Researcher: The target is a STAS domain-containing protein from Pseudomonadota: MLVLPSKLTHDEAPACMRMLQQGLTGQADTSTVVDASALAQFDSSALAVLLECRRESSALGRGFAVKGLSPRLRELAALYGIAGLLPAAP

The starting nanobody is: QVQLVESGGGLVQPGGSLRLSCAASGFTFSNYPMTWVRQAPGKGPEWIAVISSDGRTHRTDSTKGRFTISRDNAKNTLYLQMTSLKPEDTALYYCAKDVLGLDSYEYRGPGTQVTVSS

In silico complex, binder last:
Amino acid sequence: MLVLPSKLTHDEAPACMRMLQQGLTGQADTSTVVDASALAQFDSSALAVLLECRRESSALGRGFAVKGLSPRLRELAALYGIAGLLPAAP
Amino acid sequence: QVQLVESGGGLVQPGGSLRLSCAASGFTFSNYPMTWVRQAPGKGPEWIAVISSDGRTHRTDSTKGRFTISRDNAKNTLYLQMTSLKPEDTALYYCAKDVLGLDSYEYRGPGTQVTVSS
């Protein structure tokens, strides 16, 4: 399970994506779960990171879901029309 | 060529209000989300708010609802209404064409200075 930091804006996004990519290569699971429950401060870059994780998970033949996506971040995803690409973890 | 030009900044007393404008050209303004960002001296950029092409908005909690983003697609203009201004709001304010990606505000204007001081 991959964990997002408490702050993920344009400044943090490249480093955060590299960390998540490393975590993806270390997993043997059939699905990727990103835990967003700690994420409190964000902009559209948080969505960009999540979408990139989704794309990389698909390339590895894995499912993708997000745990703890805040209502505010889900509203931002809806603003960009991508809320359906960030399904909730079971 | 994307061009964004901000205006409306200046010196204002605490508690005051300002309305910033961002004139856009070189792209189909009505097709893109638009974002306001500020950068205080010695700090990194701070995202303020985004508005979708159809007028839906999302804003940072740090301004506690004092700032409102809006747009007029007929005039190719983005706005930021700021109220109850505080000295900590002193910063360079710039607008950006918001495209989902890992790029850090690639399409932005030069900014307009807001200084809140007695």

How does it sit?

Modeller: Every structure, gain, loss and neutral effect here is a computational estimate, not a measurement. With each chain numbered sequentially, the nanobody's CDR1 meets target Y80, CDR2 lies along helical target residues R72, L76 and L79, and CDR3 reaches target H10, M17, L47 and A48. Framework D61 forms a salt bridge with target R72.

Researcher: That design is our parent. Its V50 rests against target L79. What does V50Y do?

Modeller: It is predicted to be severely damaging, with no reliable binding pose. The aromatic ring may be too large here.

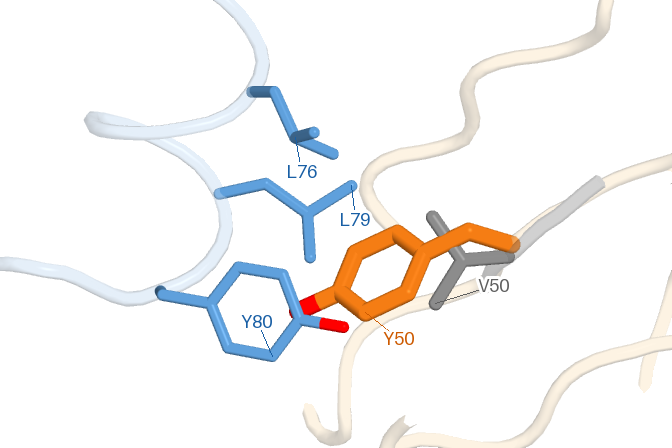
V50Y overlaid on the parent's pose near target L76, L79 and Y80, with the old side chain gray, the new orange and target residues blue. The close-ups each come from a single predicted structure, whose polar contacts are dashed; the text counts only contacts that most of the models share.

Researcher: In CDR3, L100 contacts target S44, L47 and Y80. What about L100F?

Modeller: The variant is predicted to bind far worse and cannot be confidently placed. Hydrophobicity alone seems insufficient.

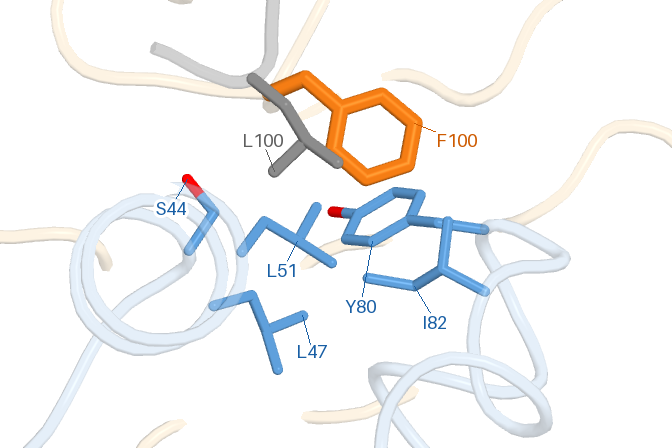
L100F among target S44, L47 and Y80.

Researcher: L100Q+Y105S also changes a tyrosine that touches target H10 and hydrogen-bonds to target D43. How does it fare?

Modeller: It is predicted to be damaging, and the pose is uncertain. Both mutations remove nonpolar surface, so either could be responsible.

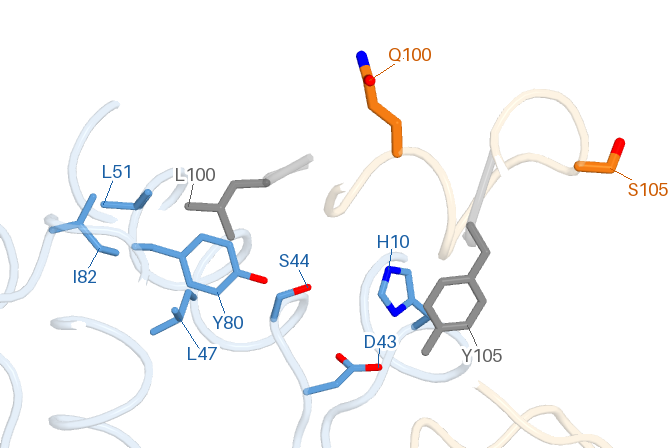
L100Q+Y105S overlaid near target H10, D43, L47 and Y80.

Researcher: S52 in CDR2 sits against target L79. And S52N?

Modeller: Predicted binding is much worse, without a dependable pose. Asparagine is also polar, but perhaps too bulky.

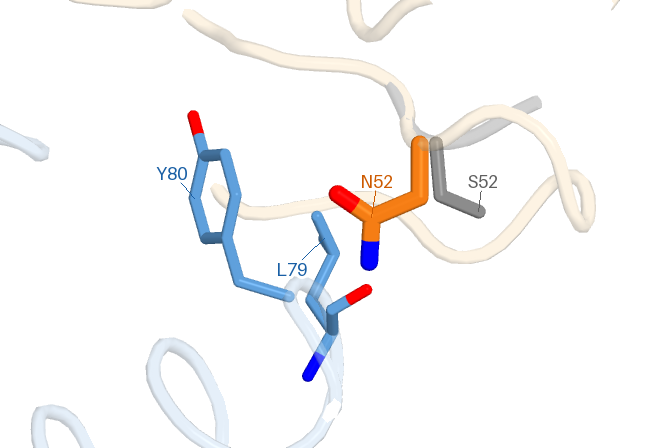
S52N overlaid beside target L79 and Y80.

Researcher: What of S52D+S104E, changing that serine and one touching target H10?

Modeller: The pair is predicted to be very damaging, and no clear pose emerges. Shielding either new charge from water could be costly.

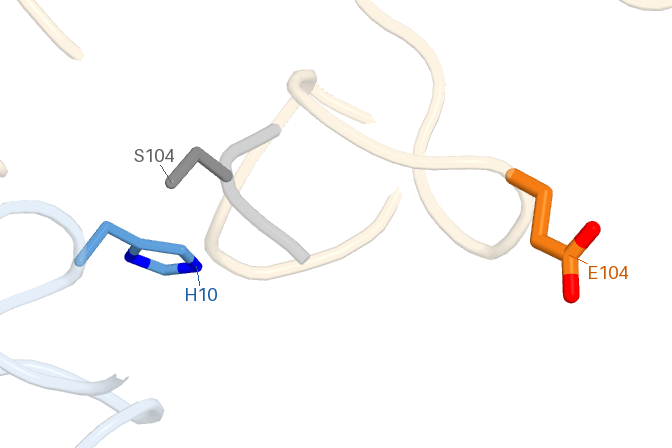
S104E overlaid beside target H10.

Researcher: P33 in CDR1 shares target Y80 with the binder's L100. What happens with P33Y+L100I?

Modeller: It is predicted to bind far worse, with its placement unresolved. The larger ring or the shifted branching might disturb the fit around that tyrosine.

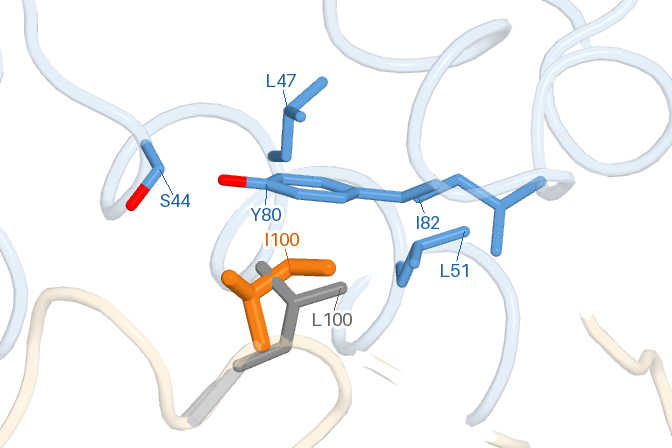
L100I among target L47, L51 and Y80.

Researcher: H58 in CDR2 contacts target F42, R72 and L76, hydrogen-bonding to that arginine's backbone. What does H58A do?

Modeller: It is predicted to be advantageous and gives the new parent. Alanine only grazes target L76 and L79, and hydrogen bonds to target S44, R72 and A78 disappear. However, binder T35 and W47 now hydrogen-bond to target Y80, and W47 meets target L76. A smaller side chain probably lets the nanobody settle differently.

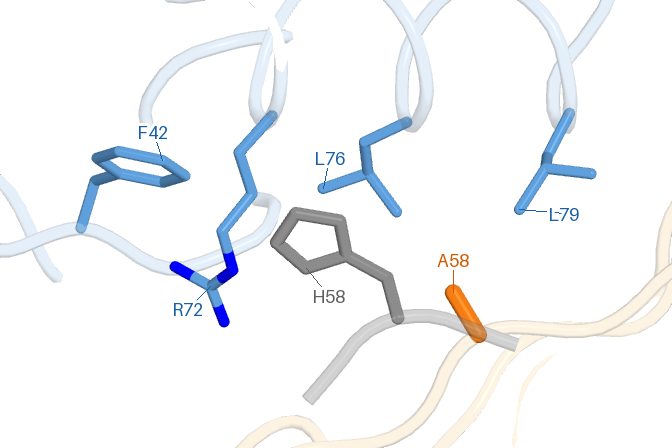
H58A near target F42, R72, L76 and L79.

Researcher: A58L+D103L changes that alanine and a CDR3 aspartate with no regular target partner. The result?

Modeller: This step is predicted to be damaging. Binder L58 reaches target E75, L76 and L79, and L103 meets target A48, but binder R56 loses a salt bridge to target E75. The added packing may not repay that loss.

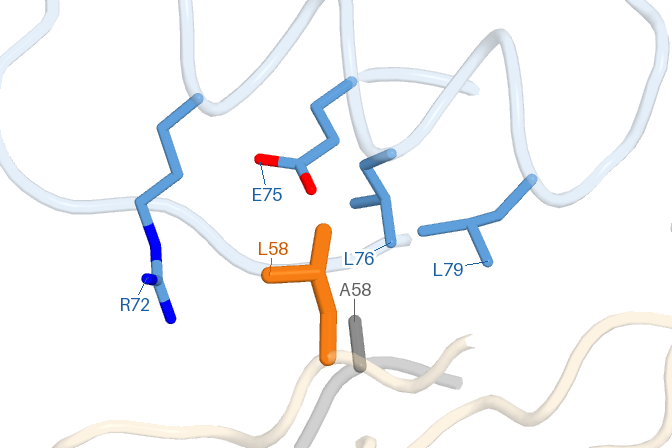
A58L near target E75, L76 and L79.

Researcher: Binder L102 has no persistent target contact in this parent. What about L102P?

Modeller: Predicted binding is far worse, with no trustworthy pose. The contacts don't explain it, though proline might restrict this parent's loop unfavorably.

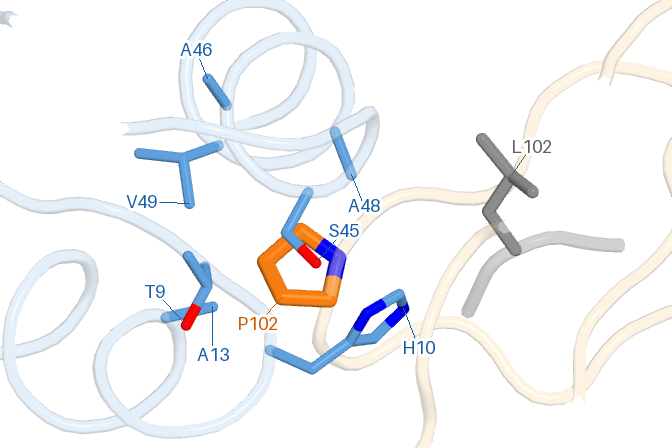
L102P overlaid near target H10, A13, A48 and V49.

Researcher: Neither N31 in CDR1 nor G101 in CDR3 steadily touches the target. How does N31S+G101K fare?

Modeller: It is predicted to bind better, and both mutations are kept. S31 still lacks a partner, K101 brushes target A48, and binder L100 gains contact with target L47. Replacing the flexible glycine might steady CDR3, but this step cannot separate the two.

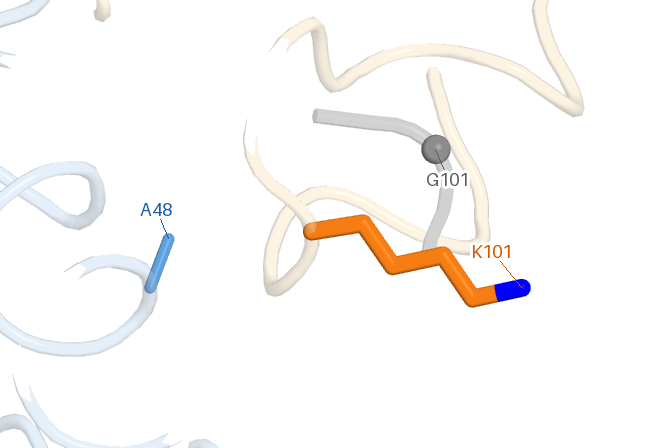
G101K near target A48, with the old binder laid onto the new pose.

Researcher: S52G+K101G changes the serine against target L79 and reverts that lysine. What follows?

Modeller: The combination is predicted to be strongly damaging. G52 and G101 only skim target L79 and A48, respectively, and framework P45 loses contact with target H10. The glycines may loosen both loops.

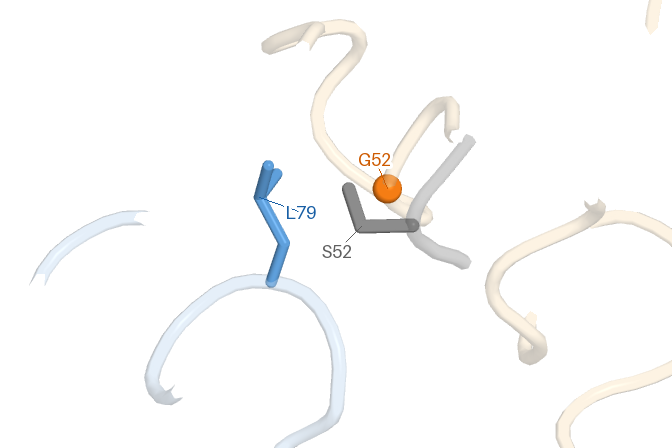
S52G beside target L79.

Researcher: The parent's L100 now nestles among target L47, L51, Y80 and I82. And L100Y?

Modeller: It is predicted to bind worse. Tyrosine retains only target L51, suggesting that leucine's shape suits this hydrophobic patch better.

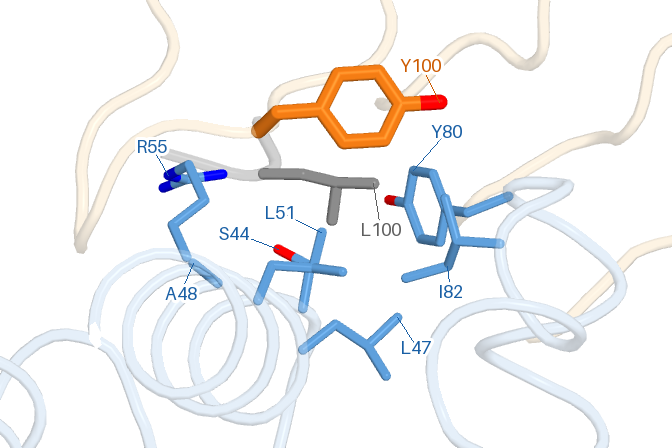
L100Y among target L47, L51, Y80 and I82.

Researcher: R56 in CDR2 leans on target L79. What does R56Q do?

Modeller: Much worse binding is predicted. Glutamine scarcely reaches that leucine, so arginine's length probably matters, and perhaps its charge near target E75.

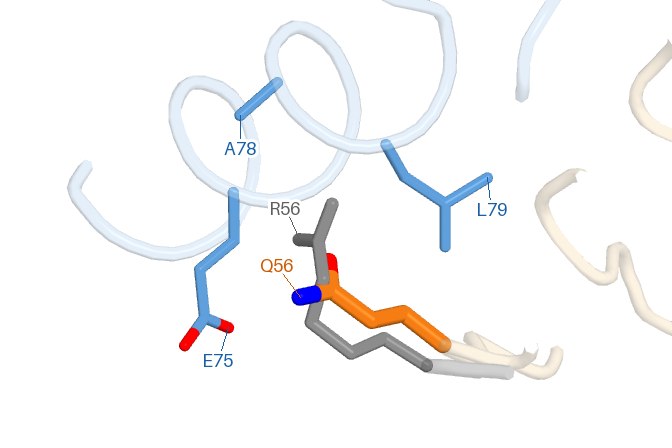
R56Q near target E75, A78 and L79.

Researcher: Binder L102 now contacts target M17, A48, V49 and E52, while binder D103 has no steady partner. What about L102P+D103H?

Modeller: It is predicted to be tolerated, with about the same result, so the parent stays. Proline keeps target A48 and E52, and histidine grazes target H10. Either the changed parent or the histidine could explain why proline is now accommodated.

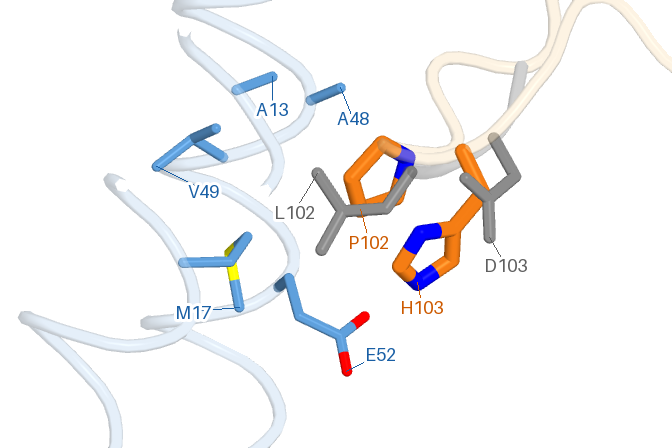
L102P+D103H near target M17, A48, V49 and E52.

Researcher: And K101G alone, removing the lysine that brushes target A48?

Modeller: That is predicted to be damaging. Glycine makes the same faint contact, so lysine's benefit may lie in loop conformation. The loss is smaller than with S52G+K101G, which suggests binder S52 matters too.

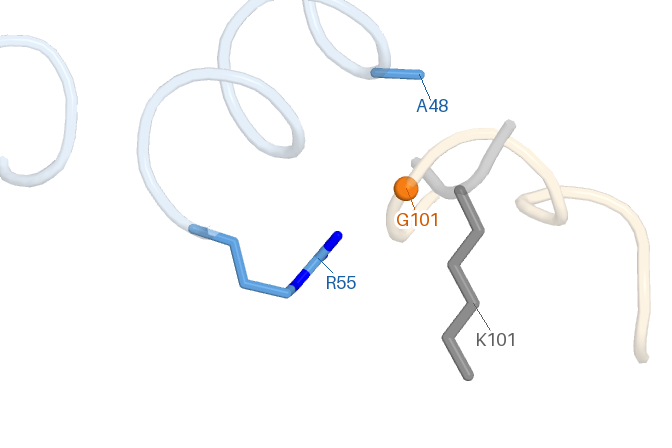
K101G near target A48 and R55.

Researcher: E106 in CDR3 makes no sustained target contact. What does the charge reversal E106R do?

Modeller: It is predicted to be advantageous and is carried forward. Arginine has no steady partner either, and binder K101 now approaches target R55, a like charge. These contacts don't explain the gain.

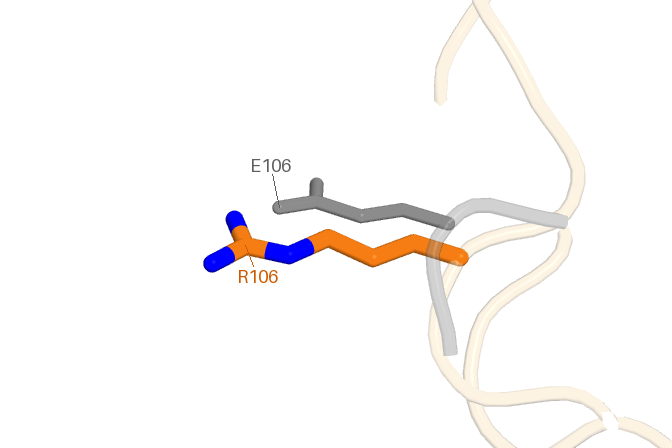
E106R, with no target residue close enough to draw.

Researcher: V99D+K101G changes that lysine and a CDR3 valine lying against target Y80. How does it do?

Modeller: It is predicted to bind far worse. D99 lacks the valine's contact, although binder D98 gains hydrogen bonds to target S44 and Y80. Trading nonpolar surface for charge plausibly adds to the cost of K101G.

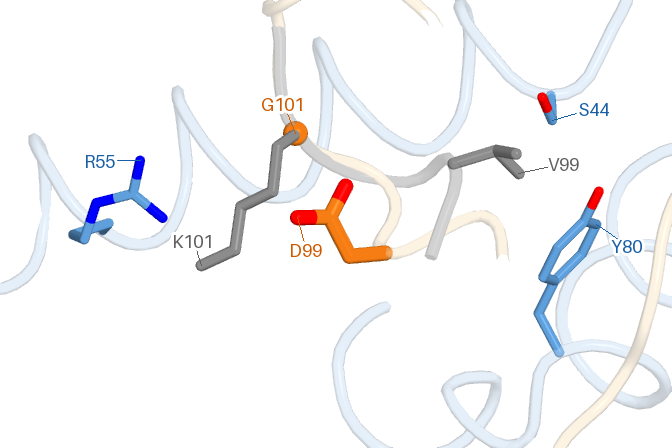
V99D+K101G near target S44, R55 and Y80.

Researcher: What of P33A+L102F, at the proline against target Y80 and the leucine spanning target M17, A48, V49 and E52?

Modeller: Together they are predicted to be highly damaging, leaving the pose uncertain. Lost proline packing or crowding by phenylalanine could be responsible.

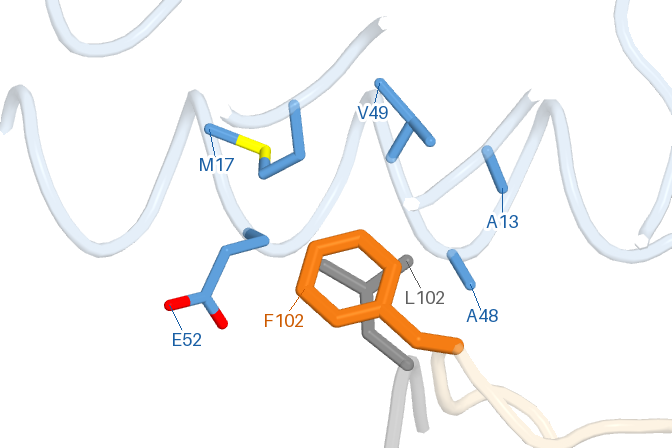
L102F near target M17, A48, V49 and E52.

Researcher: Binder V50 now touches both target L79 and Y80. And V50W?

Modeller: Predicted binding is much worse, with no convincing placement. As with tyrosine, there seems to be too little room for a ring.

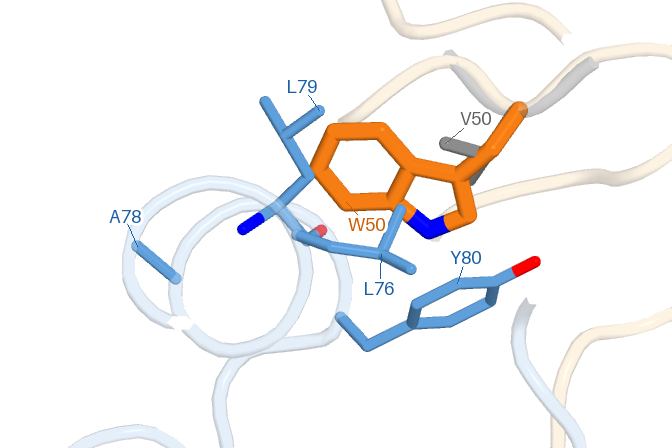
V50W overlaid near target L76, L79 and Y80.

Researcher: Which design comes out best?

Modeller: N31S+H58A+G101K+E106R, which has a confidently modelled interface and is predicted to bind far better than the start: QVQLVESGGGLVQPGGSLRLSCAASGFTFSSYPMTWVRQAPGKGPEWIAVISSDGRTARTDSTKGRFTISRDNAKNTLYLQMTSLKPEDTALYYCAKDVLKLDSYRYRGPGTQVTVSS

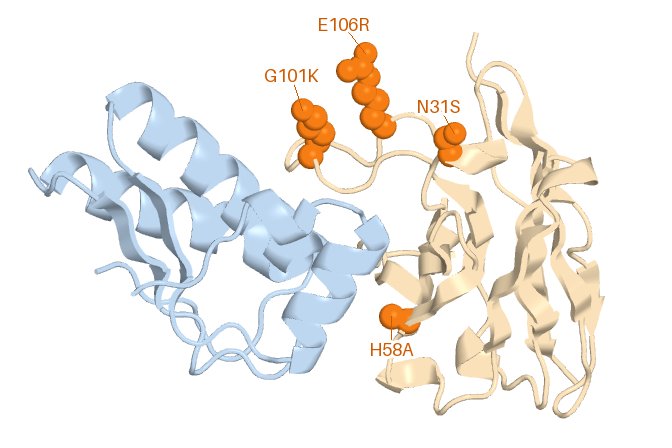
The final complex, with the target pale blue, the binder pale orange and the changed side chains as orange spheres.

Researcher: What does this target want from a binder?

Modeller: The predictions favor a close fit around target L79 and Y80. On the binder, that means compact P33, V50, S52 and V99, hydrogen bonds from T35 and W47, and a small residue at 58. Binder R56 and D61 add salt bridges to target E75 and R72, respectively.

In CDR3, they favor leucine at 100 for target L47, L51, Y80 and I82, with L102 covering the patch around target A48 and Y105 against target H10. Lysine over glycine at 101 and arginine over glutamate at 106 are preferred despite little direct contact, while S31's contribution is never isolated.

The predictions argue against aromatic rings at binder positions 50 and 100, replacing S52, and shortening R56 to glutamine. Shape appears to count for more than added bulk.